Student: The target is the large ribosomal subunit protein uL23 from a Planctomycetota bacterium, possibly just one domain of it: MDPYQIVKRPLHTEKSVADRDQRHTYHFEVAPDASKEDIKKAIEKIFEVRVADVRTMSRHGKPRRSRMKLVHTSGWKKALVTLAEGDNIDLGY

The starting design is a nanobody, with residues numbered sequentially along the chain: DVQLVESGGGLVQPGGSLRLSCAASESIRRISALAWYRQGPGEQRELVAVIRSSGSTDYADSVKGRFTISRDNAKNMVYLLMSNLRPEDTAVYYCNRWDQEPWGQGTQVTVSS

Co-folded model of the target and the binder:
Amino acid sequence: MDPYQIVKRPLHTEKSVADRDQRHTYHFEVAPDASKEDIKKAIEKIFEVRVADVRTMSRHGKPRRSRMKLVHTSGWKKALVTLAEGDNIDLGY
Amino acid sequence: DVQLVESGGGLVQPGGSLRLSCAASESIRRISALAWYRQGPGEQRELVAVIRSSGSTDYADSVKGRFTISRDNAKNMVYLLMSNLRPEDTAVYYCNRWDQEPWGQGTQVTVSS
């Protein structure tokens, strides 16, 4: 998969700030069909860092009707990306 | 928090060149990835070019060989040099730290005869 299609945006919440500061862990929105290995490779390529661990959580797309069928909007996936010791991602905050 | 302000857009003829500028309110030296995006009429915003703190770059296929992203850490500036412009390059161009809110106002580039 194209890494720039896999990693969509960083997430900025109270939990994401705490995880960044305390656990060296960054929260991202990622493509819903991306595997943990896809996410690791993409983060390493985009930000030139080493990734120690990836956890993921699926989030629902919204249901809607299109042409008299029930479909979901694209779901999204949250990734918790822990960097190797000595690496960081500076996002301008 | 760093703020990024885009400028340098304008009206150019096909085949022309234009350099966009992105002024940062704070030091950009350590920011891991800085990028230019664009959004054409009725389209979603798309990634155009990336420059990393190491200086390495990458480009969307549609602009490879025509666009060059660069950064000047001393001036806190990011640039996008656009050459051999085409009508399909018409868009509002944005500078960002990897798709993070808030976005700037952008700078309009229009390529037309």
């Amino acid at each position: 998969m194209d890494p720039y299609q896999i990693v969509k945006r960083p997430l900025h919440t109270e939990k994401s700030v705490a995880d960044r500061d305390q656990r060296h862990t960054y929260h991202f929105e990622v493509a819903p069909d991306a595997s943990k290995e896809d996410i690791k490779k993409a983060i390493e390529k985009i930000f030139e860092v080493r990734v120690a661990d990836v956890r993921t959580m699926s989030r629902h797309g919204k249901p809607r009707r299109s042409r008299m069928k029930l479909v979901h909007t694209s779901g999204w996936k949250k990734a918790l990306v822990t960097l190797a010791e000595g690496d960081n991602i500076d996002l301008g905050y | 928090d760093v703020q990024l302000v885009e400028s340098g857009g304008g009206l150019v003829q096909p085949g022309g060149s234009l350099r966009l500028s992105c002024a940062a309110s704070e030091s950009i030296r350590r920011i891991s990835a800085l990028a230019w995006y664009r959004q054409g009429p009725g389209e979603q915003r798309e990634l155009v070019a990336v420059i990393r703190s190491s200086g390495s770059t990458d480009y969307a296929d549609s602009v490879k060989g025509r666009f060059t992203i660069s950064r000047d850490n001393a001036k806190n500036m990011v640039y996008l040099l656009m050459s051999n412009l085409r009508p399909e390059d018409t868009a509002v161009y944005y500078c960002n730290r990897w798709d993070q809110e808030p976005w700037g106002q952008g700078t309009q580039v229009t390529v037309s005869s």

How does it sit?

Tutor: Every structure and outcome here is a model's prediction, with no binding measurements behind it. The nanobody's N-terminus and CDR1 lie along the target's C-terminal loop, D90 to Y93. CDR2 faces the target's helical residues Y4, K45 and I46, along with E48 in a loop. CDR3 reaches from the target's Y4, I46 and F47 to its strand residues R9 and P10, and on to L91 and Y93. Each new design is compared with the best so far, the parent.

Student: What does I31N do in CDR1?

Tutor: It is predicted to be severely damaging. The binder's I31 rests against target G92, whereas asparagine only grazes D90, L91 and G92. Binder W98 also loses its hydrogen bond to the backbone of target V7. Glycine leaves the main chain exposed, and a nonpolar side chain may cover it better than an amide.

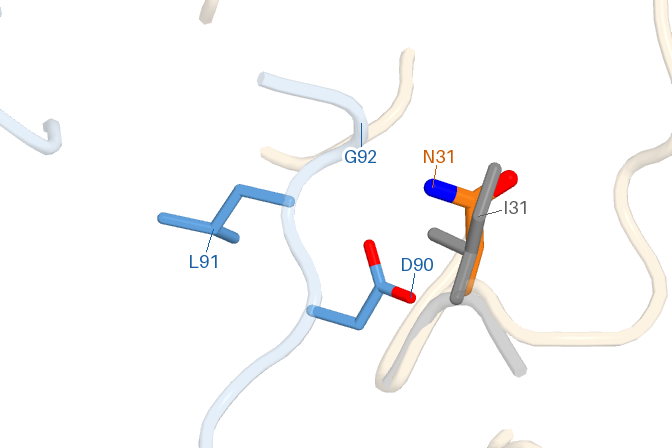
Binder substitution I31N near target D90, L91 and G92, with the old side chain gray, the new one orange and the target's residues blue. Throughout, dashed lines are the polar contacts of just the one model drawn; the description keeps to bonds found in a majority of the models.

Student: How about R30K in CDR1 together with R52T in CDR2?

Tutor: That design scores far below the parent. Binder R30 lies against target D90, while R52 hydrogen-bonds to target Y4 and the backbone of K45 and I46, and leans on E48. With both substitutions, the model cannot place the nanobody reliably. Threonine seems too short to do that arginine's work, though the pair leaves the blame unassigned.

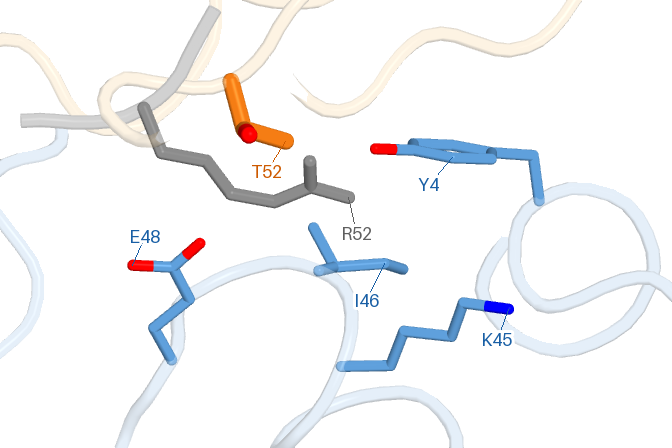
Binder substitution R52T with target Y4, K45, I46 and E48.

Student: And R97Y in CDR3?

Tutor: Predicted affinity decreases. The binder's arginine donates a hydrogen bond to the backbone of target L91 and sits against Y93. Tyrosine merely rests on L91. A stiff ring is probably a poor stand-in for a flexible donor that can reach the loop's main chain.

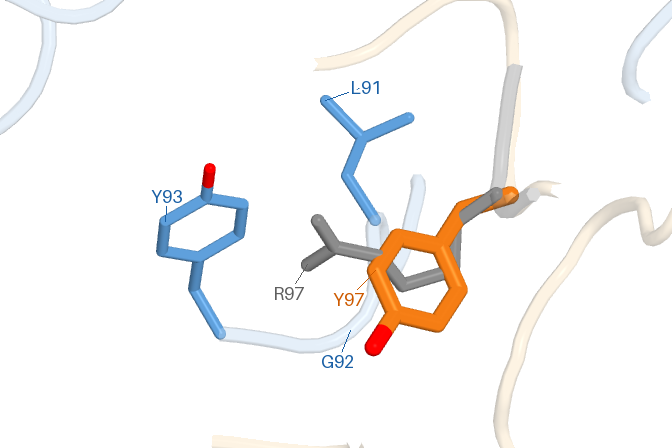
Binder substitution R97Y with target L91, G92 and Y93.

Student: What happens with I31V?

Tutor: It is predicted to be tolerated, with little change, so the parent stays. Valine only brushes target D90 and G92, yet fares much better than asparagine, whose contact is also light. This suggests that a branched, nonpolar residue matters more than close contact, perhaps because it helps shape CDR1.

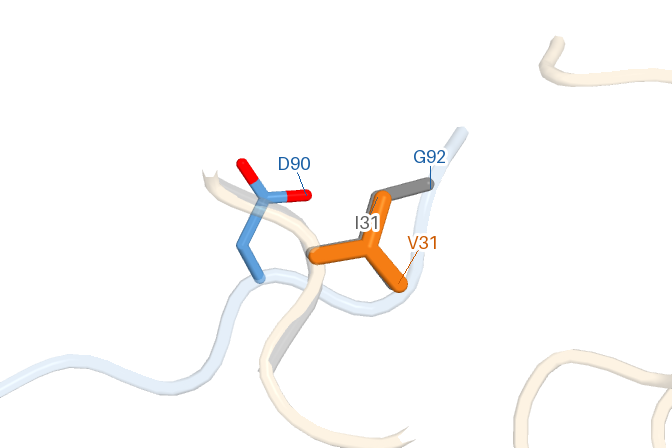
Binder substitution I31V beside target D90 and G92.

Student: What about S32M, next door?

Tutor: The design is much less likely to bind, by the model. Binder S32 hydrogen-bonds to the backbone of target D90 through both its main chain and its hydroxyl. With methionine, no dependable arrangement of the complex emerges. It lacks the hydroxyl, and its length may crowd a spot where the two backbones meet.

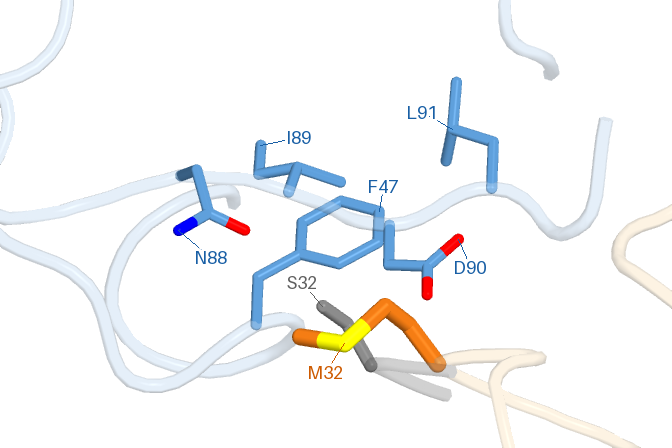
Binder substitution S32M among target F47, N88, I89, D90 and L91.

Student: Does S54N in CDR2 make a difference?

Tutor: Predicted affinity falls sharply. The binder's serine hydrogen-bonds to target E48, and with asparagine the docking becomes uncertain. An amide can also donate to a carboxylate, so the contacts don't fully explain this, though size or loop geometry could be involved.

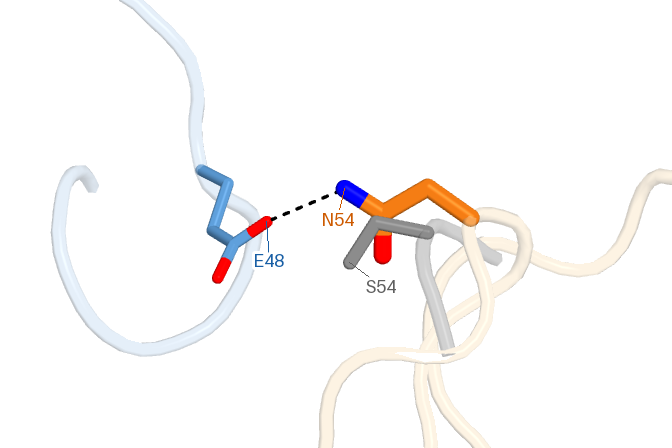
Binder substitution S54N next to target E48.

Student: How does S32H fare with E101Y in CDR3?

Tutor: It is far inferior by the score. Binder E101 has no persistent contact with the target, whereas S32 holds the backbone of target D90. The variant has no trustworthy placement. A bulky ring at 32 may cause the same trouble as methionine, but the tyrosine could contribute too.

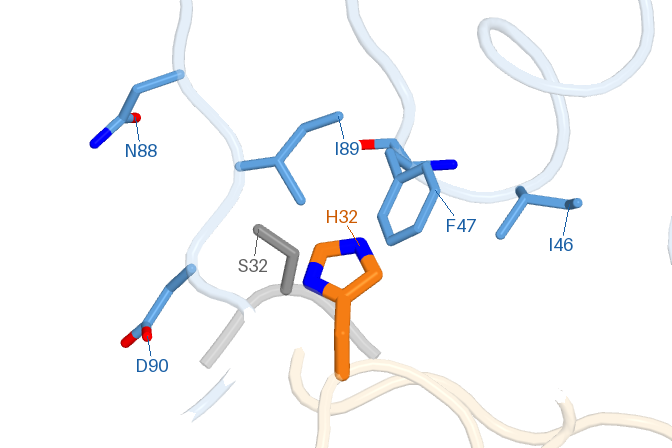
Binder substitution S32H with target I46, F47, N88, I89 and D90.

Student: And S56T in CDR2 with R97E?

Tutor: Together they are predicted to be very damaging. In the parent, binder S56 hydrogen-bonds to target E48, and R97 to the backbone of L91. Afterwards the model settles on no clear binding mode. Threonine keeps a hydroxyl, while glutamate cannot donate to a backbone carbonyl, so R97E is the likelier cause, although neither appears alone.

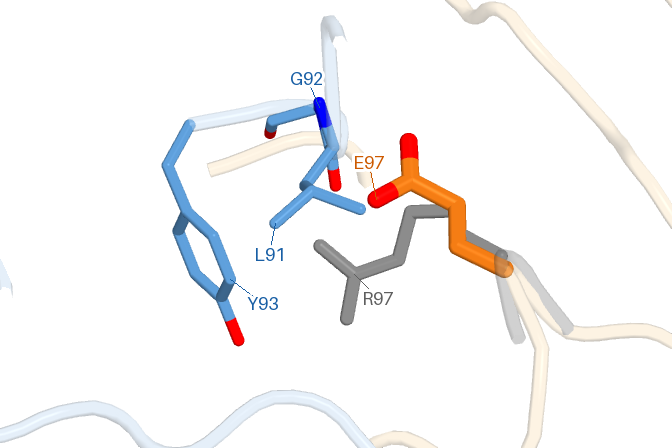
Binder substitution R97E, overlaid on the parent's pose, with target L91, G92 and Y93.

Student: What does E101V do by itself?

Tutor: It scores below the parent. Valine just skims target R9, where glutamate has no steady contact, but the neighbors change. Binder D99 loses its packing and salt bridge with R9, and Q100 loses its hydrogen bond to the backbone of target L91. Binder E101 may therefore help hold CDR3 in shape.

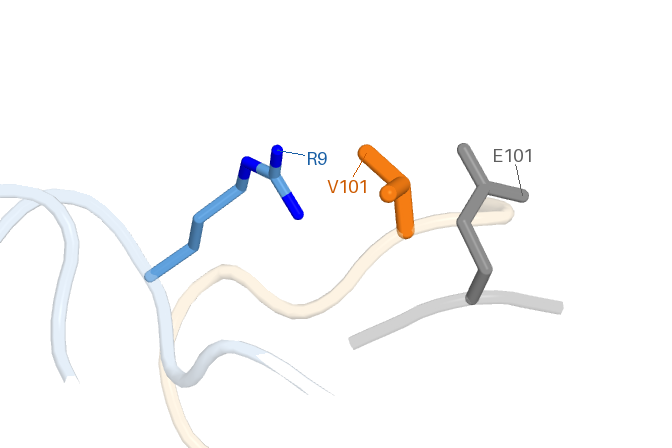
Binder substitution E101V near target R9.

Student: What is the outcome of R52G?

Tutor: By the model, this design is far less likely to bind. Glycine removes the side chain that links target Y4, K45, I46 and E48, and the nanobody's position becomes doubtful. As a lone substitution, it points to binder position 52 as an anchor, though added loop flexibility may also count.

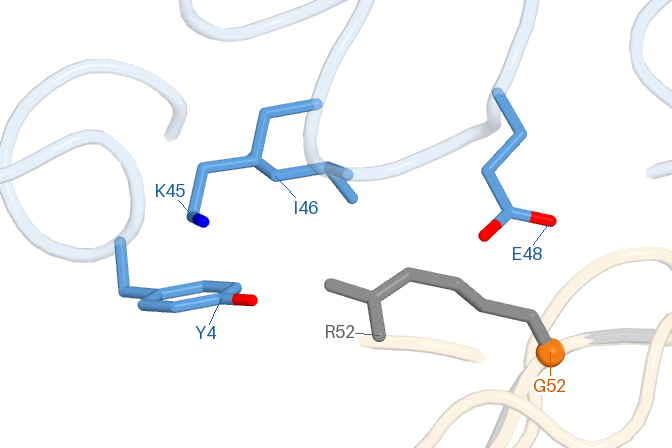
Binder substitution R52G, superimposed on the parent's pose, with target Y4, K45, I46 and E48.

Student: How about S32L with E101F?

Tutor: Predicted affinity decreases steeply. Leucine lacks the hydroxyl that serine offers to target D90, phenylalanine replaces a glutamate that may support CDR3, and no convincing complex results. Both binder positions have proved sensitive to single substitutions, so either could be responsible.

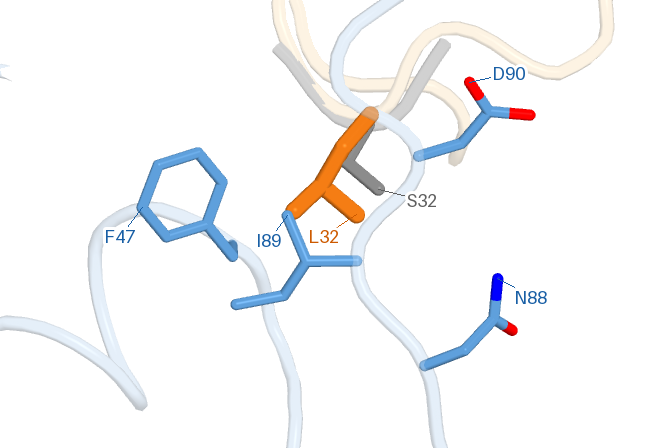
Binder substitution S32L, laid over the parent's pose, with target F47, N88, I89 and D90.

Student: And I31D?

Tutor: It scores far below the parent. Isoleucine's contact with target G92 gives way to an unresolved placement. Aspartate would bring a negative charge near target D90 and the loop's carbonyls. Taken with asparagine and valine, this suggests that binder position 31 prefers to be nonpolar.

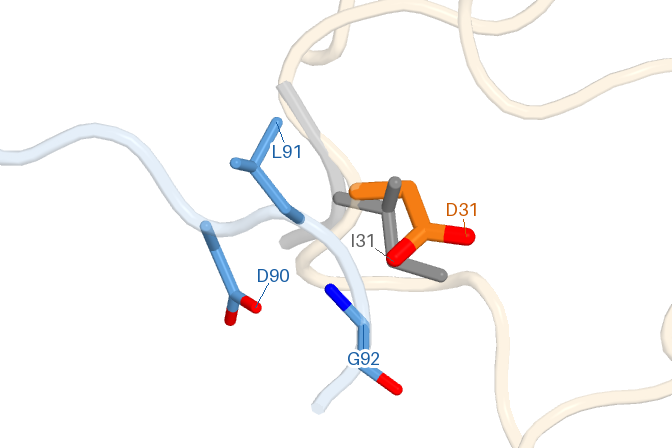
Binder substitution I31D with target D90, L91 and G92.

Student: What does A33V do in CDR1?

Tutor: It is predicted to be advantageous, and this design becomes the parent. The binder's alanine touches only target F47, while valine rests on both I46 and F47. Its extra methyl groups plausibly fill spare room against this hydrophobic part of the helix.

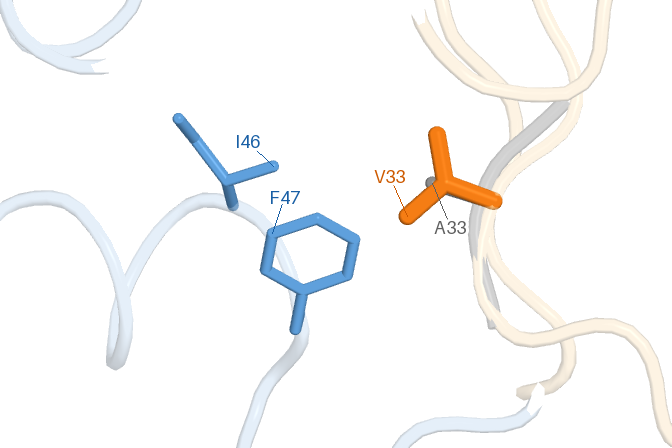
Binder substitution A33V against target I46 and F47.

Student: And from there, V33L?

Tutor: The design is inferior by the score, so valine stays. Leucine keeps target F47 but loses I46. Binder S32, V50 and R52 pick up packing on target F47, Y4 and I46, respectively, but binder Q100 loses its hold on target L91 and Y93. The longer side chain appears to shift the interface, making valine the best fit of the three.

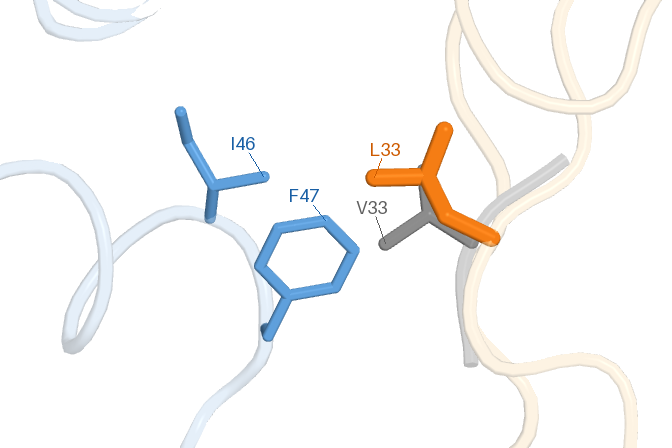
Binder substitution V33L against target I46 and F47.

Student: What about W98Y and D99N together in CDR3?

Tutor: Predicted affinity increases, and both are carried into the new parent. Tyrosine keeps tryptophan's packing on target Y4, I46 and F47 and adds V7. It also hydrogen-bonds to the V7 backbone, as tryptophan does in the starting design but not in the A33V parent. Asparagine stays against target R9, trading the salt bridge for hydrogen bonds to the K8 backbone and to R9, through both side chain and main chain. Binder V50 gains contact with target Y4 as well. Unlike a carboxylate, an amide can both donate and accept, which may suit this strand, but the credit belongs to the pair.

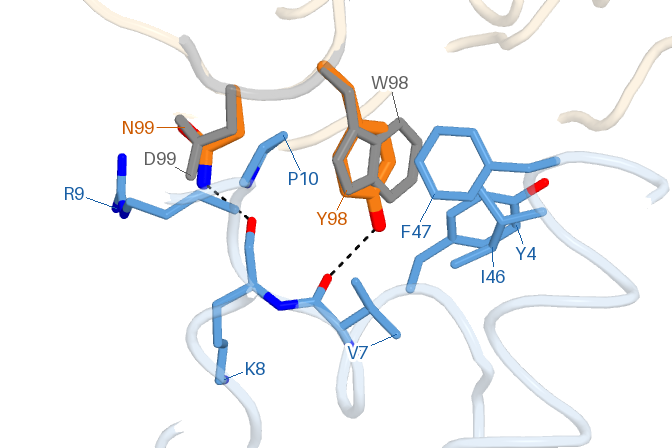
Binder substitutions W98Y and D99N with target Y4, V7, K8, R9, P10, I46 and F47.

Student: How does R52K compare?

Tutor: It is predicted to be tolerated, scoring about level with the parent, which keeps R52. Lysine gives up the hydrogen bonds to target Y4 and the I46 backbone, plus the salt bridge arginine makes with E48 in this parent. It retains the bond to the K45 backbone and the packing on I46 and E48, while binder Y98 gains contact with target P10. Both residues sit near K45's like charge. Given the threonine and glycine designs, a long, positive donor seems to matter more than every individual bond.

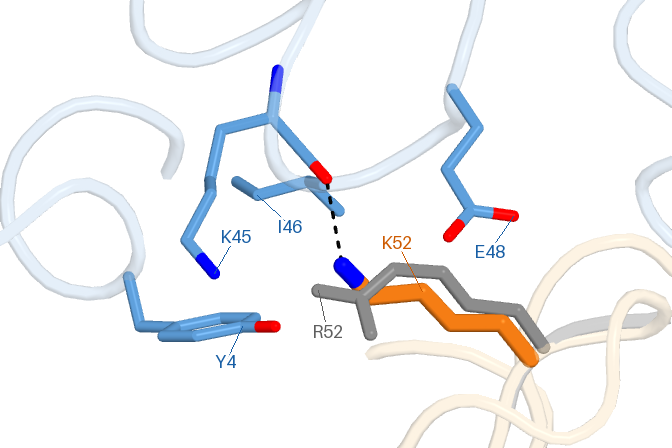
Binder substitution R52K with target Y4, K45, I46 and E48.

Student: And S32V with S54A?

Tutor: This design is less likely to bind, by the model. Valine keeps the main-chain bond to target D90 and nestles against F47 and I89, but lacks serine's hydroxyl bond. Alanine cannot hydrogen-bond to target E48 and hardly reaches it. Binder Y98 gains packing on target P10, while binder V2 loses its packing on G92. The added hydrophobic contact apparently fails to repay the missing hydroxyls, though their separate costs are unknown.

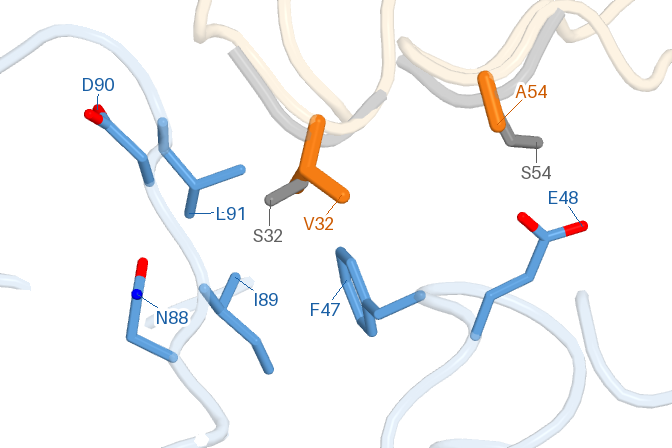
Binder substitutions S32V and S54A with target F47, E48, N88, I89, D90 and L91.

Student: Which design is best overall?

Tutor: The one carrying A33V, W98Y and D99N, which scores far above the start and has a confidently predicted interface: DVQLVESGGGLVQPGGSLRLSCAASESIRRISVLAWYRQGPGEQRELVAVIRSSGSTDYADSVKGRFTISRDNAKNMVYLLMSNLRPEDTAVYYCNRYNQEPWGQGTQVTVSS

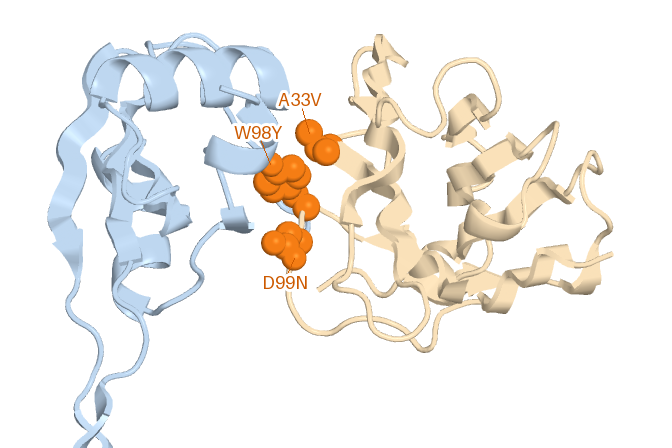
The whole final complex, with the target pale blue, the binder pale orange and the side chains that differ from the start as orange spheres.

Student: So what does this target want from a binder?

Tutor: The predictions favor snug hydrophobic packing on target Y4, I46 and F47, surrounded by hydrogen bonds, many to exposed backbone. In the binder, that means valine at 33, and tyrosine at 98 paired with asparagine at 99 along target V7 to R9. The target's K45 to E48 stretch is best met by arginine or lysine at 52, with serines at 54 and 56 facing E48. Its C-terminal loop suits isoleucine or valine at 31, serine at 32, and R97 and Q100 bonding to its backbone.

The predictions disfavor polar residues at binder position 31, bulk at 32, leucine at 33, a short side chain at 52, asparagine at 54 and loss of the arginine at 97. They also favor keeping E101, even though it has no steady contact with the target.